# Side-chain preferences at an antibody interface with cutinase

The binder, an antibody Fv, covers a surface of Aspergillus cutinase made largely of loops and helices, where nonpolar side chains lie among glycines and small polar residues. All structures and outcomes described here are computed predictions rather than measurements, and real binding may differ.

Target sequence: MGASGGPKMAELVQTALKQCPDTKVVLGGYSQGAMVVHNADKKLESGQVVGAVTFGDPFKAQKPSNIDQFKTFCASGDPVCLDGGNFMAHLSYGSNAKEAAQFLAQAAGF

Starting design: VH: EVQLVESGGGLVQPGGSLRLSCAASGFTSTQYVEVWVRQAPGKGLEWVAFIISFVGITYYADTMKGRFTISRDNSKNTLYLQMNSLRAEDTAVYYCTRLGLLNPDTFVWGQGTLVTVSS VL: DIQMTQSPSSLSASVGDRVTITCSASSSVSYIYWYQQKPGKSPKPWIYRNSNLASGVPSRFSGSGSGTDFTLTISSLQPEDFATYYCQHDGSPPDTFGQGTKVEIK

Predicted starting complex, target first:
Amino acid sequence: MGASGGPKMAELVQTALKQCPDTKVVLGGYSQGAMVVHNADKKLESGQVVGAVTFGDPFKAQKPSNIDQFKTFCASGDPVCLDGGNFMAHLSYGSNAKEAAQFLAQAAGF
Amino acid sequence: EVQLVESGGGLVQPGGSLRLSCAASGFTSTQYVEVWVRQAPGKGLEWVAFIISFVGITYYADTMKGRFTISRDNSKNTLYLQMNSLRAEDTAVYYCTRLGLLNPDTFVWGQGTLVTVSS
Amino acid sequence: DIQMTQSPSSLSASVGDRVTITCSASSSVSYIYWYQQKPGKSPKPWIYRNSNLASGVPSRFSGSGSGTDFTLTISSLQPEDFATYYCQHDGSPPDTFGQGTKVEIK
């Protein structure tokens, strides 16, 4: 059902850092994937992920405790963000891809 | 092929009740938003209620609060709308929709079921 | 509540005509969304965030506008464009729809 997605994501991050300790790891999640990011955060240690973005995030108000550079995109009216009943807004996040990429690049030091 | 099929509409007297069903088939995702939207004759679209499956949260339009209940049976992959205390202004075609969570092409609508509330 | 007013409520035009439909909000909104609905069918997503065409929407469709005034334009009307078009705002709840504009082909 997706309940294991968060712990799996955290395991993948930790494996990547074990294999390449100097690598910069960022996370992104859309809708259900946004919840995976929040659940992964619970299994991460501070500093393992340098930045994260979420889109259409039902937990947008819950700042990840182990990821300092966090940005959330919730389109006005998106019901998954609890912002109204405009369901097409939840399908509109392609317009935010450039801004999200810039944020993550900065978080990773680029 | 994904499909949503509504049923349960019909003629009902004011003050009566109906339960609408929306059977889903062909979907592979278990994470979605499901919505009841209605369209009264000669009027535009109006959302009624929705459920966000992966957080278990339901919401109702203010005009439907207390009279309508959205629910689903996961074992039957079926969405329901229990409508009580029906009024003439509830006369409409009721659509179920499922907002898939991966891309815009997963915004699927059923064909609609007509509810007529008349003496 | 923010009210959405579409104009005209209906129109009749010939194949090849340029058609413009307007949607006016009672107060400023950032984005509107357009749906196409053919008779006897459910609505389809058509235009996102004022101007972005949904997948499969022909390039003869375009959207524009900001603030309170928004348009949907069909540059060269085709027989398959016979439908009712609705707008919906992204402003403060409830996220109401316009009353629709019916496009008829002569």

Numbering is sequential along each chain, and binder residues are marked VH or VL. Initially, CDR-H2 lies across target Ser31, Gln32, Met35, Pro79 and Val80, CDR-H3 meets His90 and Leu91, and VL covers Asn86, Met88 and Ser92. Each trial modifies the template, meaning the best design so far, and is compared with it.

## Around target Phe87 and Leu91

The first trial combines VH Leu102Ser with VL Asp95Leu, and its predicted effect on binding is essentially null. VL Asp95 rests against target Gly85 and Asn86, whereas the leucine meets Phe87 in a shifted pose. VH position 102 exchanges a marginal contact with target Tyr30 for one with Leu91. The new nonpolar pairing brings no evident net gain, and the template is unchanged.

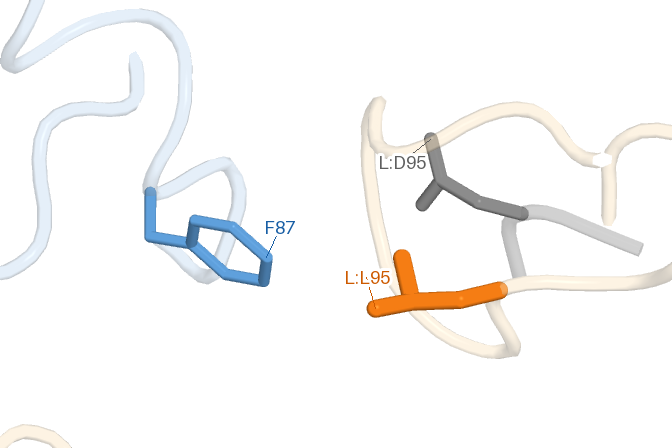
VL Asp95Leu beside target Phe87, with the old binder laid onto the new pose, the old side chain in gray, the new in orange and the target in blue. Here and below, any dashes link polar atoms that lie close in one sampled model; only those that persist from model to model count as bonds in the text.

The computed effect of VH Val35Asp on affinity is detrimental. The valine sits against target Phe87, while the variant cannot be placed reliably. A plausible reason is that a carboxylate beside the aromatic ring would give up water without gaining a polar partner.

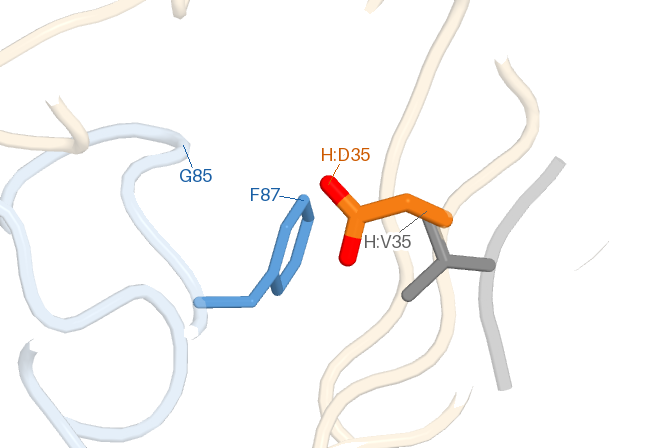
VH Val35Asp laid onto the earlier pose, near target Gly85 and Phe87.

VH Val33Trp is expected to weaken binding. This CDR-H1 valine only grazes target Phe87, which might suggest room for a larger group, yet the tryptophan variant has no dependable pose. The indole may be too bulky, although there are no new contacts from which to judge.

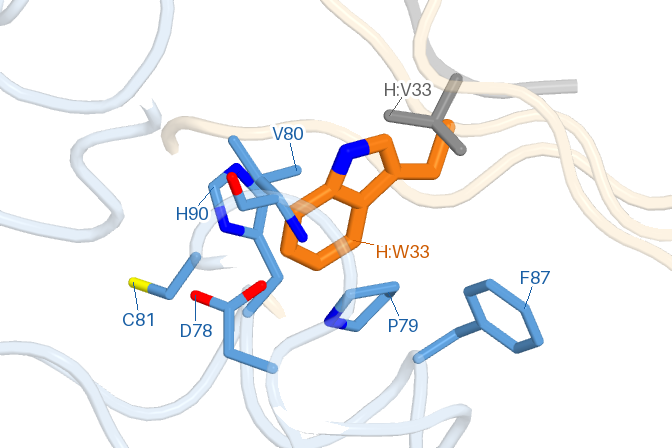
VH Val33Trp laid onto the earlier pose, among target Pro79, Val80, Phe87 and His90.

With VH Phe107Thr and VL Asp95Tyr together, predicted affinity worsens. In the template, VH Phe107 lightly brushes target Phe87 and VL Asp95 lies on Gly85 and Asn86. The variant's placement is uncertain, so the cost of removing one ring cannot be separated from that of adding another.

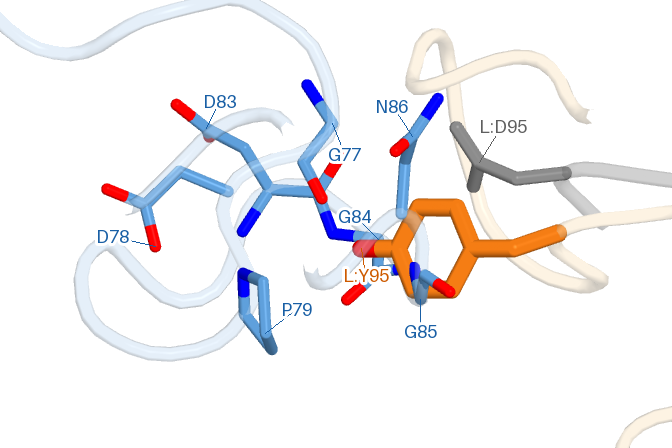
VL Asp95Tyr laid onto the earlier pose, near target Pro79, Gly84, Gly85 and Asn86.

The VH Leu99Asp variant seems, in the prediction, to bind less strongly than the template. The leucine makes a hydrophobic contact with target Leu91, for which a short, charged side chain is probably a poor replacement. No reliable pose emerges, and the starting design remains the template.

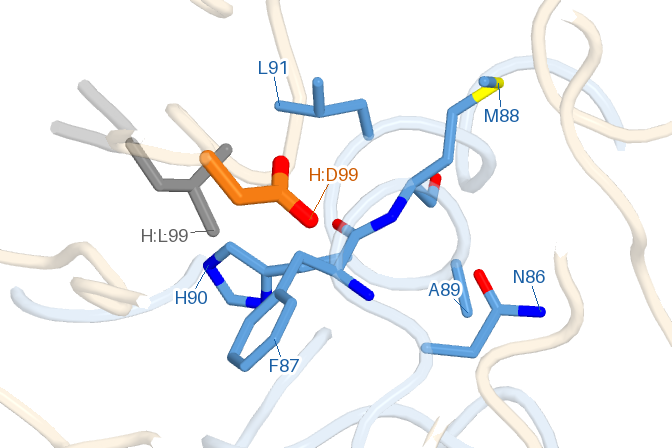
VH Leu99Asp laid onto the earlier pose, beside target Phe87, Met88 and Leu91.

## The VL side of the interface

For VL Tyr31Phe paired with VL Arg49Glu, the predicted effect on binding is favorable. VL Arg49 hydrogen-bonds to target Ser92 and Asn96, whereas the glutamate scarcely reaches Leu91. VL Phe31 now lies against Ser92, where the tyrosine has no stable contact, and VH Tyr59 gains target Gly84. The arginine's hydrogen bonds thus appear dispensable, but neither substitution can be credited alone. Both enter the template.

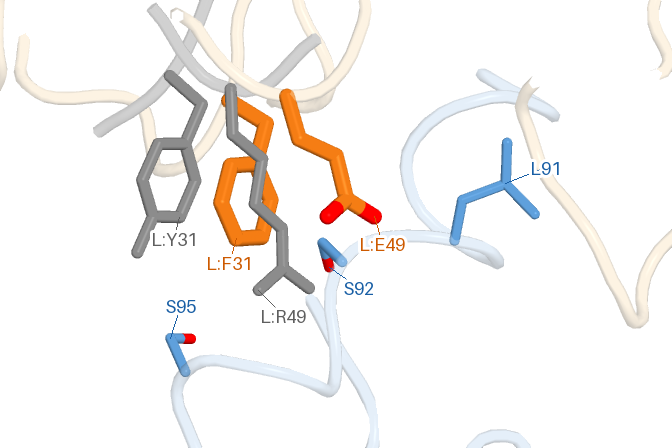
VL Arg49Glu and Tyr31Phe near target Leu91, Ser92 and Ser95, with the old binder laid onto the new pose.

The modelled effect of VL Pro93Ser on affinity is beneficial. The proline rests on target Gly85 and Asn86; the serine forms a backbone hydrogen bond to Asn86, and neighboring VL Ser92 gains contact with target Ser76. Replacing proline frees a backbone amide and relaxes the chain, which may let CDR-L3 fit this polar loop better. The serine is carried forward.

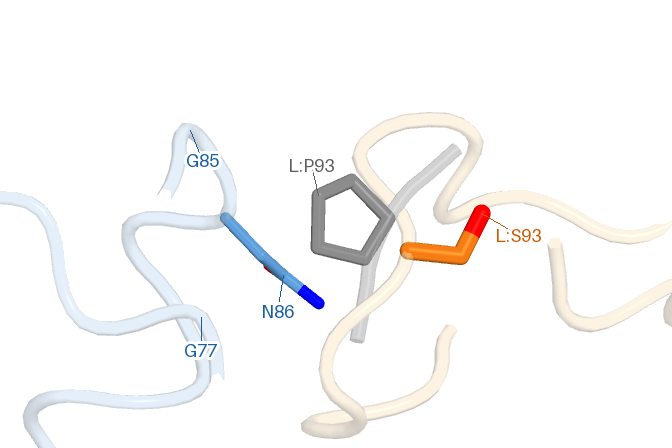
VL Pro93Ser with target Gly77, Gly85 and Asn86.

## The VH loops around target Gln32 and Val80

Combining VH Phe54Asp with VH Pro104Arg is expected to weaken binding. The phenylalanine spans target Ser31, Gln32, Met35 and Val80. The aspartate hydrogen-bonds to Ser31 and Gln32 but leaves Met35 and Val80, while the arginine loses the proline's faint contact with Leu91. VH Gln31 also parts from target Gln32. The new polar bonds may not repay the lost nonpolar contact, although either substitution could be responsible.

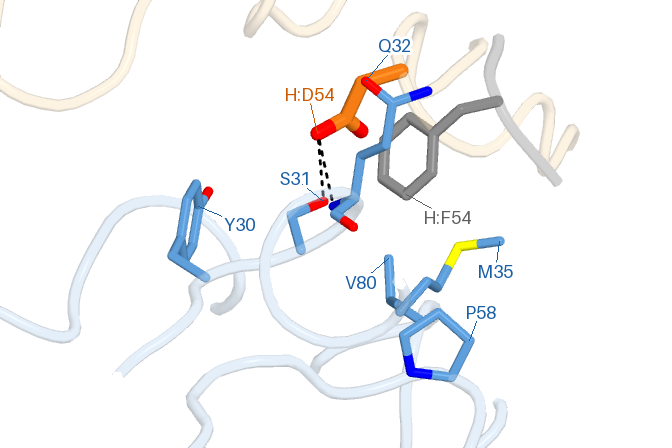
VH Phe54Asp with target Ser31, Gln32, Met35 and Val80.

With VH Leu101Phe, predicted affinity improves. The leucine touches only target His90, whereas the phenylalanine reaches Tyr30, Val80, His90 and Leu91. Its broad ring appears to fill a largely aromatic and aliphatic recess more completely. Elsewhere, VH Thr30 gains a hydrogen bond to target Gln32 and VH Ile52 loses Pro79. This variant becomes the template.

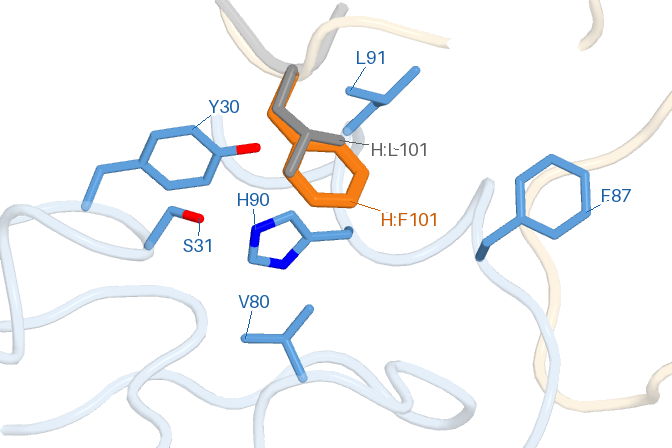
VH Leu101Phe among target Tyr30, Val80, His90 and Leu91.

The VH Phe54Asn variant appears, as modelled, to bind far less strongly than the template. Of the ring's partners, asparagine keeps only target Gln32. The hydrogen bonds from VH Thr30 and VH Gln31 to the target's Ser31–Gln32 segment also disappear, and new ones to Pro79 and Ser92 do not compensate. This isolated substitution suggests that the ring both covers nonpolar surface and steadies the neighboring CDR-H1 contacts.

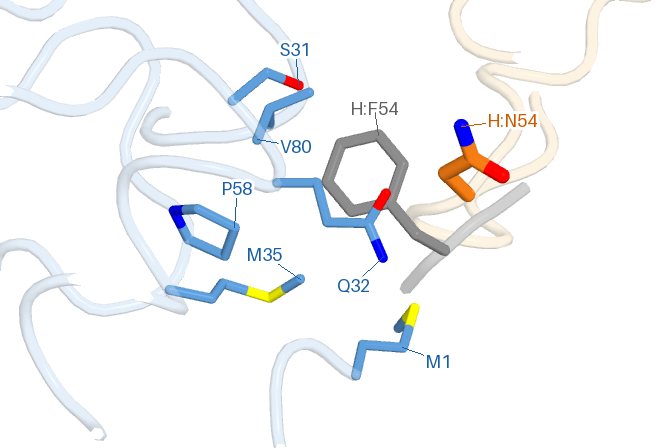
VH Phe54Asn beside target Ser31, Gln32, Met35 and Val80.

For VH Gln31Asp together with VH Leu102Tyr, the computed effect on binding is favorable. The aspartate preserves the glutamine's hydrogen bonds to target Ser31 and the Gln32 backbone. The tyrosine lies against target Tyr30, as the leucine does, and adds hydrogen bonds to the backbone of Tyr30 and Gly33. These bonds are the visible difference, but the aspartate's charge or shorter reach could also matter. Both substitutions are retained.

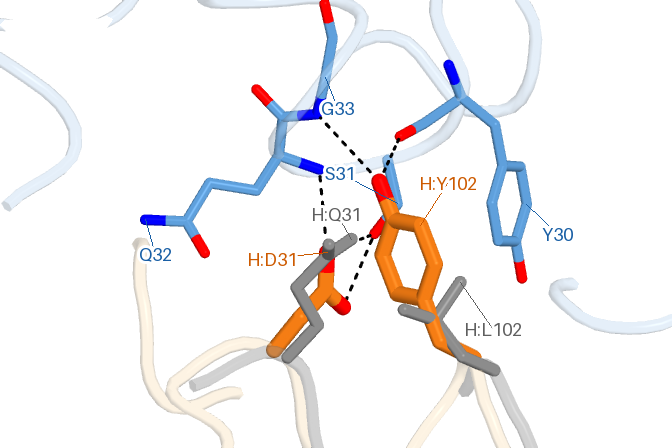
VH Gln31Asp and Leu102Tyr with target Tyr30, Ser31, Gln32 and Gly33.

When VH Val33Trp is tried on this template, its predicted effect on affinity is strongly detrimental. The valine contacts target Phe87, and the tryptophan extends to Pro79, Val80 and His90 as well. However, VH Thr30 and VH Asp31 lose their hydrogen bonds to the target's Ser31–Gln32 segment. The large ring probably displaces CDR-H1, consistent with its earlier failure. Additional contacts need not help when they disturb established ones.

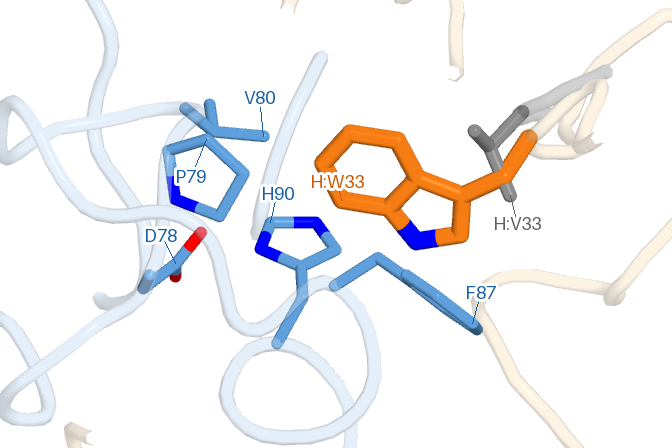
VH Val33Trp with target Pro79, Val80, Phe87 and His90.

## CDR-L3 and the contacts near target Tyr30

VL Asp90Asn is expected to leave binding much as it is. The aspartate touches target Met88 and Ser92, the asparagine keeps only Met88, and VH Phe101 loses Leu91. The negative charge here seems to matter little, and the template keeps its aspartate.

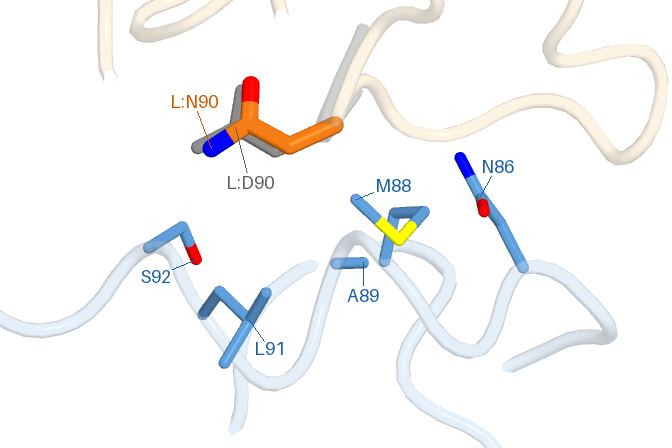
VL Asp90Asn near target Met88, Leu91 and Ser92.

With VH Tyr102Arg and VL Gly91Ser, modelled affinity worsens. The arginine finds no stable partner in place of the tyrosine's contacts with target Tyr30 and Gly33, while the serine preserves the glycine's backbone hydrogen bond to Asn86. VH Phe101 also loses Val80 and Leu91, and VL Thr96 loses Asn86. Both loops appear disturbed, so the cause cannot be assigned to one substitution.

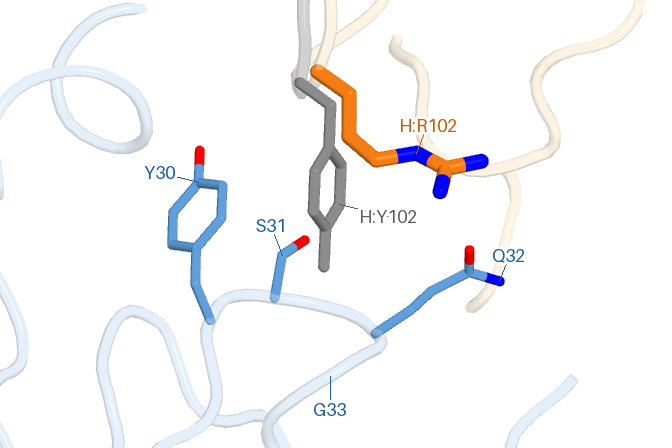
VH Tyr102Arg beside target Tyr30, Ser31, Gln32 and Gly33.

The variant carrying VH Phe54Ser and VH Tyr102Leu seems, by prediction, to bind much less strongly than the template. The serine hydrogen-bonds to target Ser31 and touches Gln32 but gives up Met35 and Val80, and the leucine holds none of the tyrosine's contacts. VH Thr30 and VH Asp31 again lose their hydrogen bonds. The resemblance to VH Phe54Asn suggests that the missing CDR-H2 ring accounts for much of the loss.

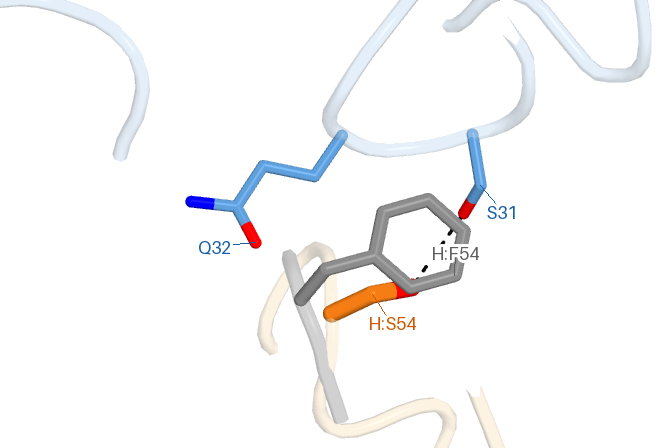
VH Phe54Ser with target Ser31 and Gln32, the old binder laid onto the new pose.

For VH Tyr102Leu paired with VL Asp90Gly, the predicted effect on binding is about null. The leucine stays against target Tyr30 without the tyrosine's hydrogen bonds. The glycine only skims Asn86 and Met88, where the aspartate rests on Met88 and Ser92. The lost contacts do not explain this tolerance; unless the glycine offsets their removal, the tyrosine's bonds may contribute little. The template stands.

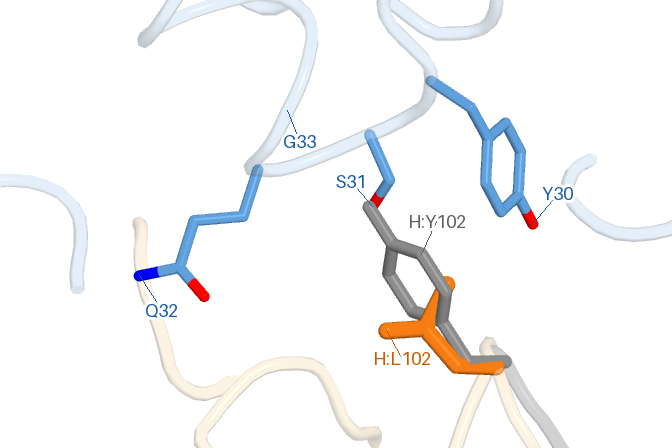
VH Tyr102Leu with target Tyr30, Ser31, Gln32 and Gly33.

## The interface as a whole

The best design carries VH Gln31Asp, Leu101Phe and Leu102Tyr with VL Tyr31Phe, Arg49Glu and Pro93Ser. It is predicted to bind far better than the starting design, and its interface is modelled with confidence.

Final design: VH: EVQLVESGGGLVQPGGSLRLSCAASGFTSTDYVEVWVRQAPGKGLEWVAFIISFVGITYYADTMKGRFTISRDNSKNTLYLQMNSLRAEDTAVYYCTRLGFYNPDTFVWGQGTLVTVSS VL: DIQMTQSPSSLSASVGDRVTITCSASSSVSFIYWYQQKPGKSPKPWIYENSNLASGVPSRFSGSGSGTDFTLTISSLQPEDFATYYCQHDGSSPDTFGQGTKVEIK

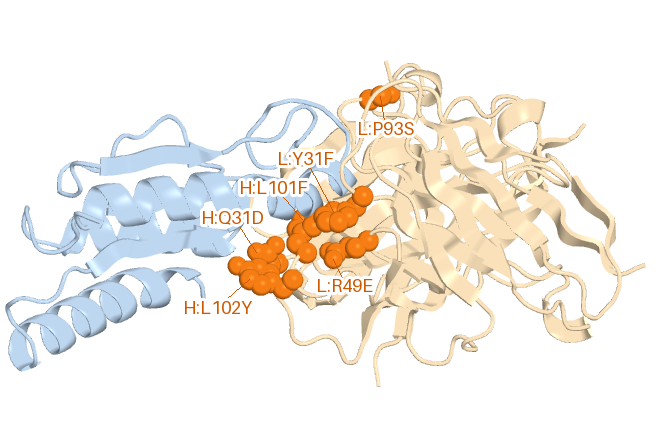
The final complex, with the target in pale blue, the binder in pale orange and the side chains that differ from the start as orange spheres.

The predictions favor a nonpolar center bordered by hydrogen bonds. Phenylalanine is preferred at VH 54, over target Met35 and Val80, and at VH 101, among Tyr30, Val80, His90 and Leu91. Around target Phe87 and Leu91, compact valines suit VH 33 and 35, and leucine suits VH 99. At the border, serine at VL 93 offers its backbone to target Asn86, while VH Thr30 and VH Asp31 bond to the Ser31–Gln32 segment. VH Asp31 with VH Tyr102, and VL Phe31 with VL Glu49, are supported only as pairs, and VL 90 appears tolerant. The predictions disfavor aspartate at VH 35 or 99, tryptophan at VH 33, and small polar side chains in place of the ring at VH 54.